# Fitting a minibinder to a bacterial dehydratase

The binder covers a mixed surface on a bacterial 3-hydroxyacyl-ACP dehydratase: the exposed edge of a strand, an adjoining helix, and loops with methionine and aromatic side chains.

Target sequence: MSVAIEALIPHRPPMRWIDSLIDCTDTTATATAFFDAEHFAVANGVVSETALVECVAQTVAAALGQRARTRGHSGNAGIGNTGMLAAVSNFQIHSPVPAGKPLRIDVREVKRLGPMLMVTGTVSCDGELIASGELTLYA

Starting minibinder, 79 residues: GPLYTLRIKPVYDPDIDDNPYNEGPALMAAVPVGRGNEEEALEEAVEAVKEVARKAKAEGKTPVEIAMAVQKAVRRRLQ

Predicted starting complex, target first:
């Protein structure tokens, strides 16, 4: 899976914080991200925790766009837009979040209630869990 | 187990965000769990985010610059 992320979500540099969507099923998705030391979300070599939440949210948006494209939608109908991040629950930090290393973001749909989508997300680096949490989004 | 857990609340203010759908990262307040008074601390953090964002917008800053100011303020409050 190598669709350019710009075809899947409306975010653009410097507001686009994930680099690619590397896997996507009906209920899961995996994206990559990279923050260099000069990124404004980085201080003293550490990526801010709220930037990780945003990476999860953008990954969900990308998955929605990819799934719509798989169903034959195109143009704006094939662009994922979560609309609004409504809630974040139980956001846990398991180890320091390094800048300068590739990050992997994994999301899994837990429940969908009309326009509300509830997901779990994890961020990992070099196979180690960095952060985890639950997001509620309006799609 | 985790090293720490955060209470995080998305911050939306129509006076700041002209297009909430698609142009920038969500503004968020964050406080640590387990330090006592976390509900009050979260409400203070939300107001701090709003104040930082409103000031930056009043100074004519772009959405990117507003997000930068908010990220810096949130990081400082977590230290």

Nothing here has been measured; all structures and effects on binding are computed. Each design adds mutations to the running best, initially the starting binder, and is compared with it. Mutations always refer to the binder, and target residues are identified as such.

## Design 1: A67T

Problem: Is the A67T variant predicted to bind better than the running best, worse, or the same?

Solution: Better. In the binder's second helix, alanine only grazes target F40, whereas threonine rests against both M15 and F40, probably filling spare room. Binder M28 also gains contact with target E54. A67T joins the running best.

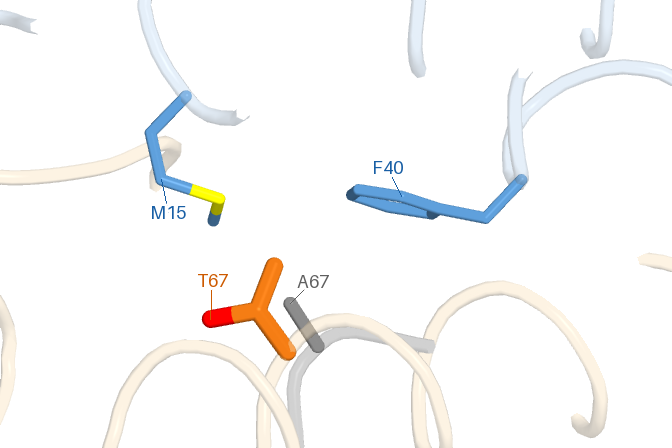
A67T beside target M15 and F40, with the old side chain gray, the new one orange and target residues blue. Here and below, any dashes link polar atoms that lie close in one sampled model; some don't hold up in repeat predictions, and the text doesn't count them.

## Design 2: M68K

Problem: Does M68K improve predicted binding?

Solution: No, it is roughly neutral. Lysine's hydrocarbon stem can evidently replace methionine against target F40. Nearby, binder Q71 loses its hydrogen bonds to target S48 and T50 but gains contact with A41. The running best stands.

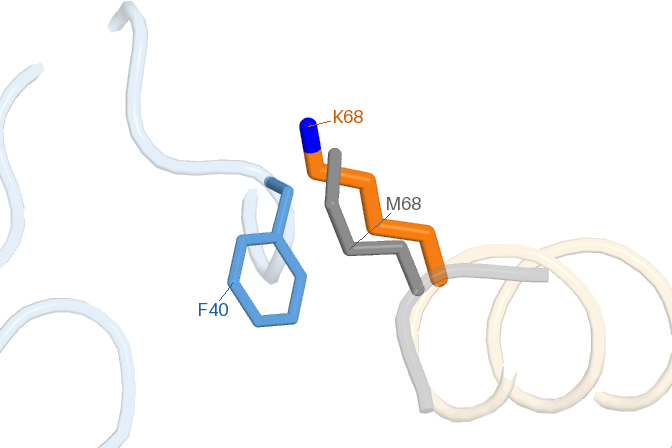
M68K beside target F40.

## Design 3: A26V, M68E, Q71L

Problem: Are A26V, M68E and Q71L together likely to hurt the modelled interaction?

Solution: Yes, severely, and they are dropped. Previously, binder A26 met target E54 and L85, M68 and Q71 lay against target F40, and Q71 hydrogen-bonded to target S48 and T50. Leucine cannot make those side-chain bonds, and glutamate suits an aromatic face poorly. However, the variant has no reliable predicted placement, so the cause stays uncertain.

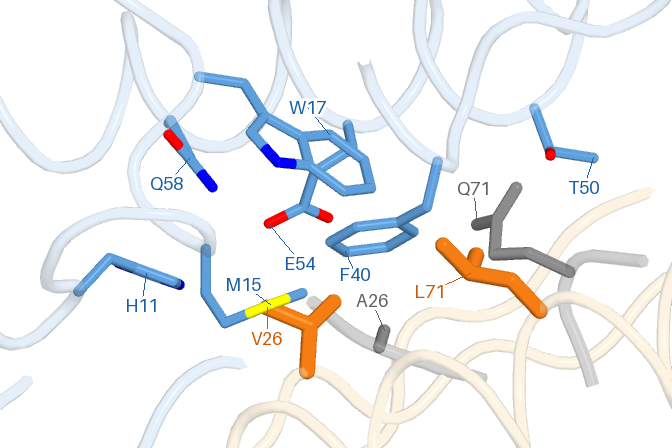
Q71L and A26V near target M15, F40, T50 and E54.

## Design 4: Y4K, Y12V, N22V

Problem: With Y4K, Y12V and N22V, would the binder be expected to lose grip?

Solution: Yes, its predicted grip loosens. Lysine replaces tyrosine's hydrogen bond and packing at target E49 with a salt bridge. V12 gives up contact with target M84 and L85, including a hydrogen bond to the L85 backbone, while position 22 stays marginal. Either tyrosine's loss could be responsible, and none of the mutations is kept.

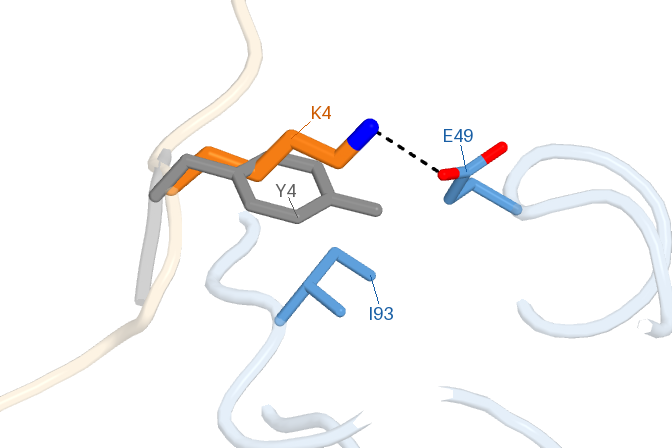
Y4K beside target E49 and I93.

## Design 5: N22L

Problem: How does the N22L variant compare with the running best in predicted binding?

Solution: It is about the same. This loop asparagine only brushes target P10 and H11, and leucine finds no lasting contact, so little seems to be at stake. N22 stays.

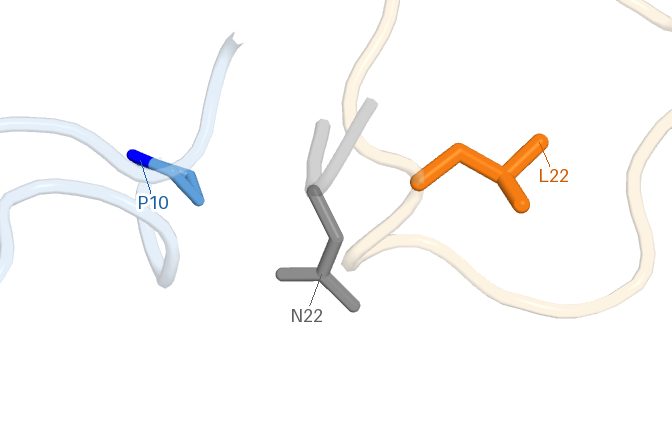
N22L near target P10.

## Design 6: G1E, E23F, M68K

Problem: Do G1E, E23F and M68K improve predicted binding?

Solution: No, they are roughly neutral and are not kept. Position 1 remains peripheral. Unlike the loosely placed glutamate, F23 nestles against target H11, A61, T82 and G83, and its backbone hydrogen-bonds to H11. As in design 2, binder Q71 loses its hydrogen bonds, so gains and losses may cancel.

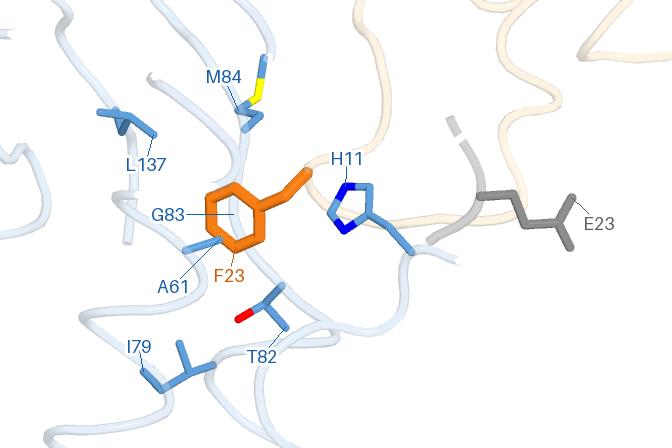
E23F near target H11, A61, T82 and G83, with the old binder overlaid on the new pose.

## Design 7: Y4F

Problem: Is Y4F likely to hurt the modelled interaction?

Solution: Yes. Phenylalanine preserves the packing against target E49 and I93 and the backbone pairing with I93, but cannot hydrogen-bond to E49. Only a hydroxyl is removed, which suggests that this bond matters. Y4 stays.

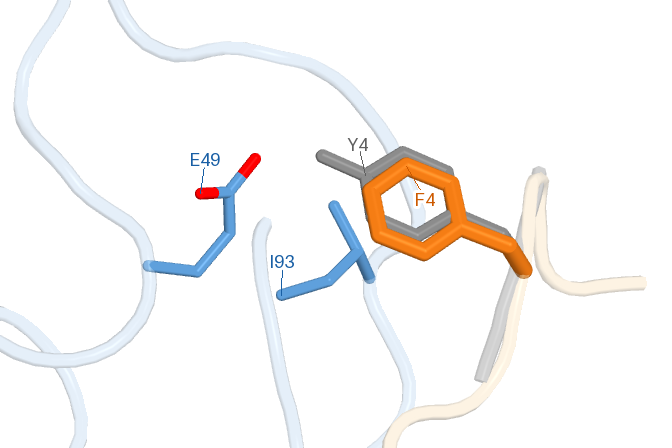
Y4F beside target E49 and I93.

## Design 8: G1S, L3I, Y4F

Problem: Would G1S, L3I and Y4F loosen the predicted grip?

Solution: Yes. S1 hardly reaches the target, I3 loses the backbone bond to target I93 and contact with S95, and F4 loses target E49 altogether. Binder P2 also leaves target Q92 and H94. Since Y4F is unfavorable alone, the other mutations cannot be judged separately. All are dropped.

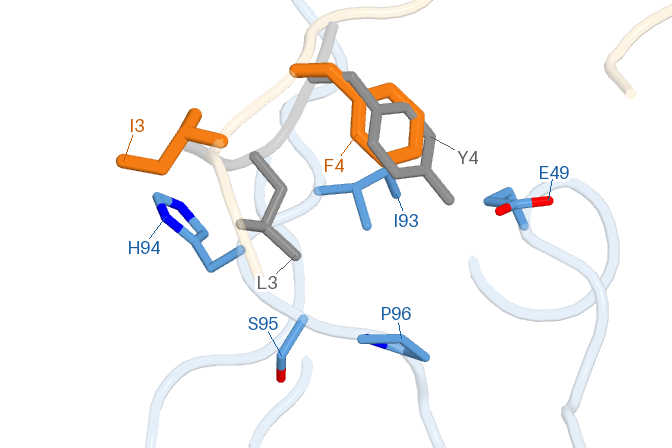
Y4F and L3I beside target E49, I93, H94 and S95.

## Design 9: L6A

Problem: Is the L6A variant predicted to bind better, worse, or the same?

Solution: Worse. In the binder's first strand, alanine keeps the backbone bond to target F91 but is too short to lie against E49 as leucine does. Backbone pairing alone appears insufficient here, and L6 stays.

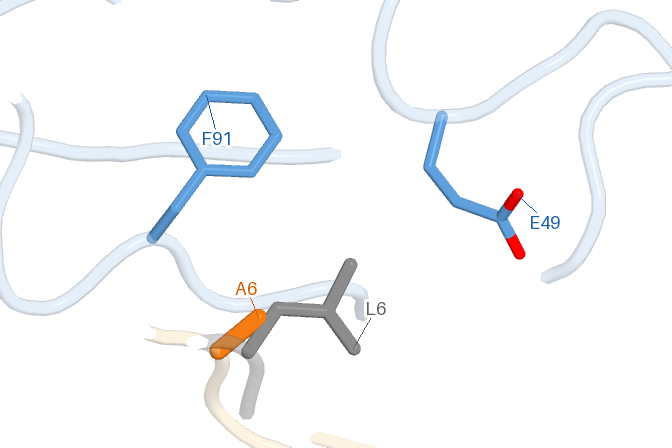
L6A beside target E49 and F91.

## Design 10: L3H, L6E, E23R

Problem: Do L3H, L6E and E23R improve predicted binding?

Solution: No, they make it far worse and are discarded. E6 puts a negative charge beside target E49, H3 loses the backbone bond to target I93, and position 23 remains peripheral. Charge repulsion and a frayed strand pairing are both plausible causes.

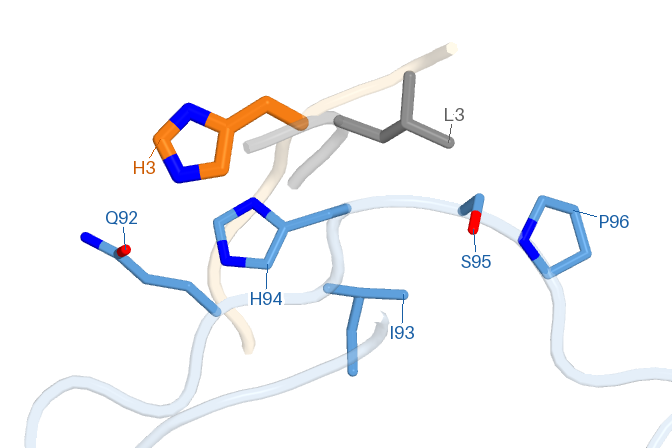
L3H beside target Q92, I93, H94 and S95.

## Design 11: Y21W

Problem: Is Y21W likely to hurt the modelled interaction?

Solution: No, it probably stays the same. In the running best, this loop tyrosine only skims target P10. Tryptophan reaches target N81 and T82, but those polar residues may offer a large ring little reward. Y21 stays.

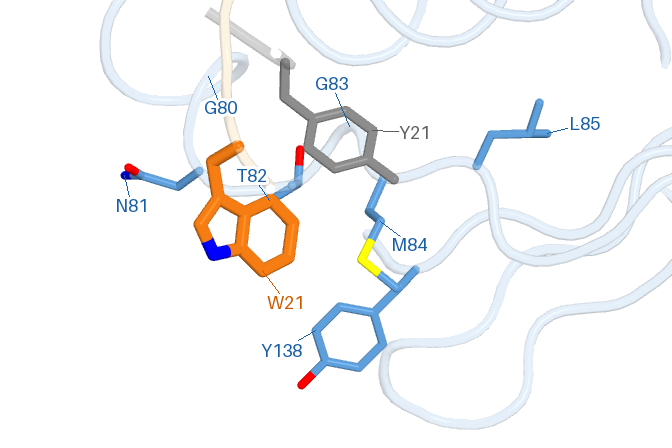
Y21W beside target N81 and T82.

## Design 12: M28A

Problem: Would the M28A variant be expected to lose grip?

Solution: Yes, its predicted grip loosens greatly. From the binder's second strand, methionine reaches target T50, V53, E54 and L85. Alanine holds none of these, probably leaving a hollow where a flexible, nonpolar side chain fits well. M28 stays.

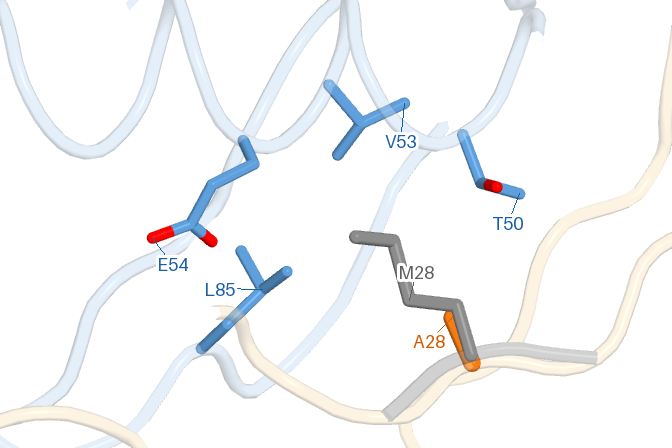
M28A facing target T50, V53, E54 and L85.

## Design 13: L6I

Problem: Does the L6I variant bind better, worse, or the same in the prediction?

Solution: Worse. Isoleucine keeps the contact with target E49 and the backbone bond to F91, and even adds packing against F91. The contacts do not explain the decline; branching near the backbone may fit less comfortably. L6 stays.

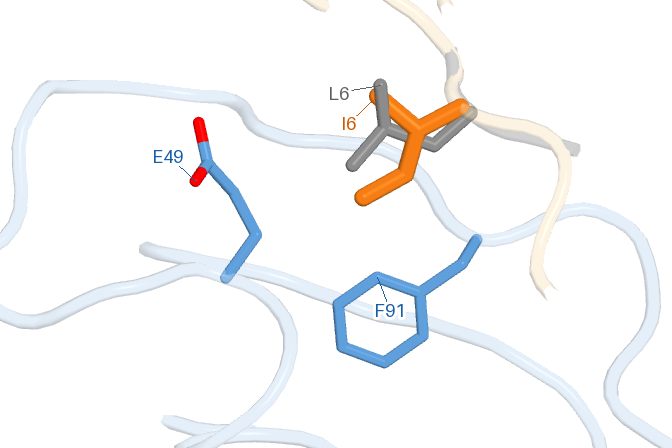
L6I beside target E49 and F91.

## Design 14: L3R

Problem: Does L3R improve predicted binding?

Solution: No, it is roughly neutral. Arginine loses contact with target S95 but retains H94 and the backbone bond to I93. That bond, absent with isoleucine and histidine in designs 8 and 10, may matter more than the side chain. The running best is unchanged.

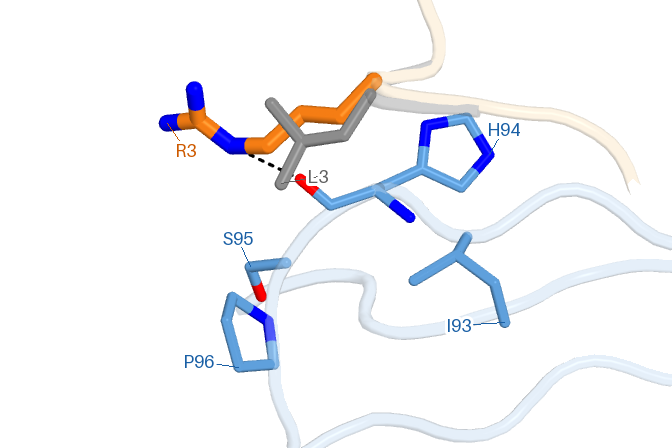
L3R beside target I93, H94 and S95.

## Design 15: G24L, A26V, V33E

Problem: Are G24L, A26V and V33E likely to hurt the modelled interaction?

Solution: No, they should help, and all join the running best. Leucine lays a nonpolar side chain against target M15, which glycine hardly reaches. V26 keeps alanine's backbone bond to target E54 and contact with L85, while position 33 remains off the interface. Binder M68 gains target M15, and binder R75 hydrogen-bonds to the backbone of target V42. Better coverage of M15 is a plausible reason, though no mutation is isolated.

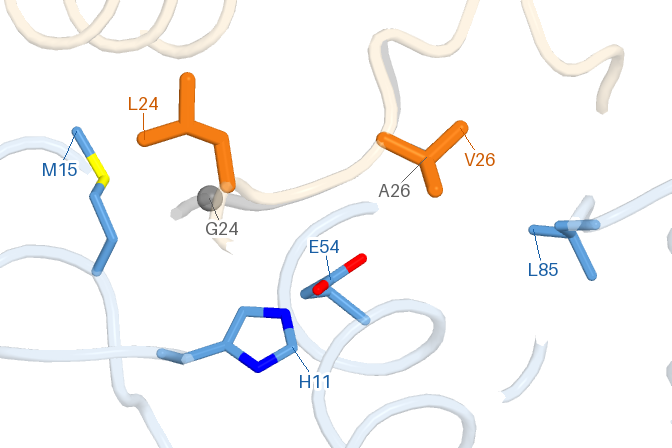
A26V and G24L near target M15, E54 and L85.

## Design 16: P10A

Problem: Would P10A in the binder loosen its predicted grip?

Solution: No, the predicted grip tightens, and P10A is carried forward. Both residues touch target L85, so the contacts leave the gain unexplained. Proline restricts the backbone and lacks an amide hydrogen, so alanine may suit this strand better.

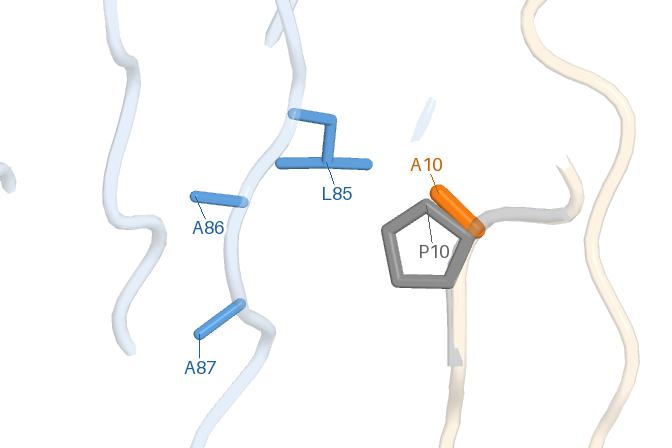
P10A beside target L85, A86 and A87.

## Design 17: L24R

Problem: Is the L24R variant predicted to bind better, worse, or the same?

Solution: Worse. Arginine still touches target M15, but brings a charge to a nonpolar contact. Binder M68, K72 and R75 lose packing against target M15, F40 and V42, respectively, although binder T67 regains F40. The second helix may be seated less well. L24 stays.

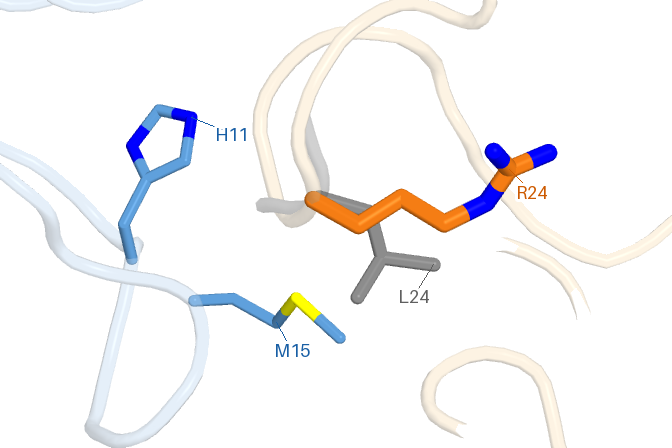
L24R near target H11 and M15.

## Design 18: L24I

Problem: Does L24I improve predicted binding?

Solution: No, it makes it worse. Isoleucine only grazes target H11 and M15. Binder M68 and K72 lose the same contacts as with arginine, and binder N22 loses a hydrogen bond to the backbone of target G83. Leucine's shape seems to matter as well as its nonpolar character, and it stays.

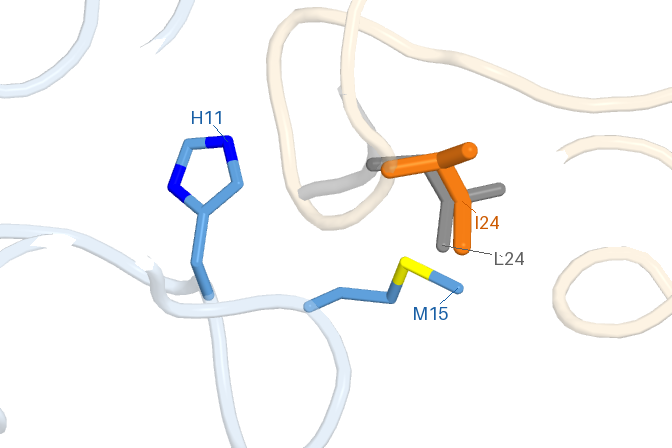
L24I near target H11 and M15.

## What this target wants from a binder

The overall best is design 16, carrying P10A, G24L, A26V, V33E and A67T. It is predicted to bind far better than the starting binder, with a confidently modelled interface.

Final sequence: GPLYTLRIKAVYDPDIDDNPYNELPVLMAAVPEGRGNEEEALEEAVEAVKEVARKAKAEGKTPVEITMAVQKAVRRRLQ

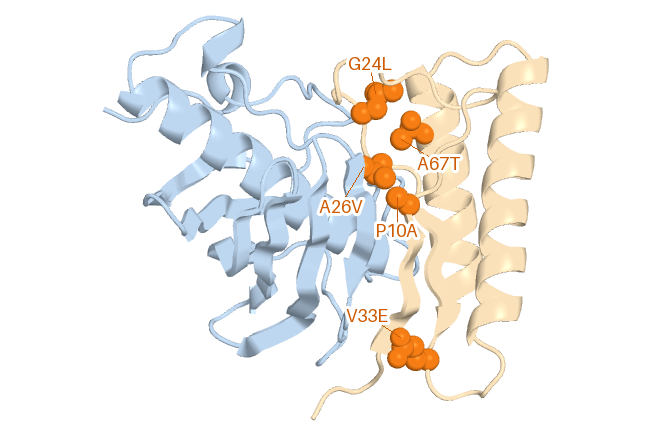
The final complex, with the target pale blue, the binder pale orange and the side chains that differ from the start as orange spheres.

Along the target's strand edge, the predictions favor backbone pairing with F91 and I93, a tyrosine at binder position 4 to hydrogen-bond to target E49, and leucine at position 6. Farther along, they prefer alanine to proline at position 10. Binder M28 appears to be a main anchor, supplying a long, nonpolar side chain against the target's helix and L85.

Around target M15 and F40, they favor leucine at binder position 24 and threonine at 67. The best design also retains the hydrogen bonds of Y12 and Q71, though neither residue is tested alone. Positions 3, 21, 22 and 68 tolerate the single mutations tried, without gain.

The predictions argue against shrinking positions 6 or 28, removing the hydroxyl at 4, using isoleucine at 6 or 24, or using arginine at 24. Less certainly, they discourage a negative charge beside target E49.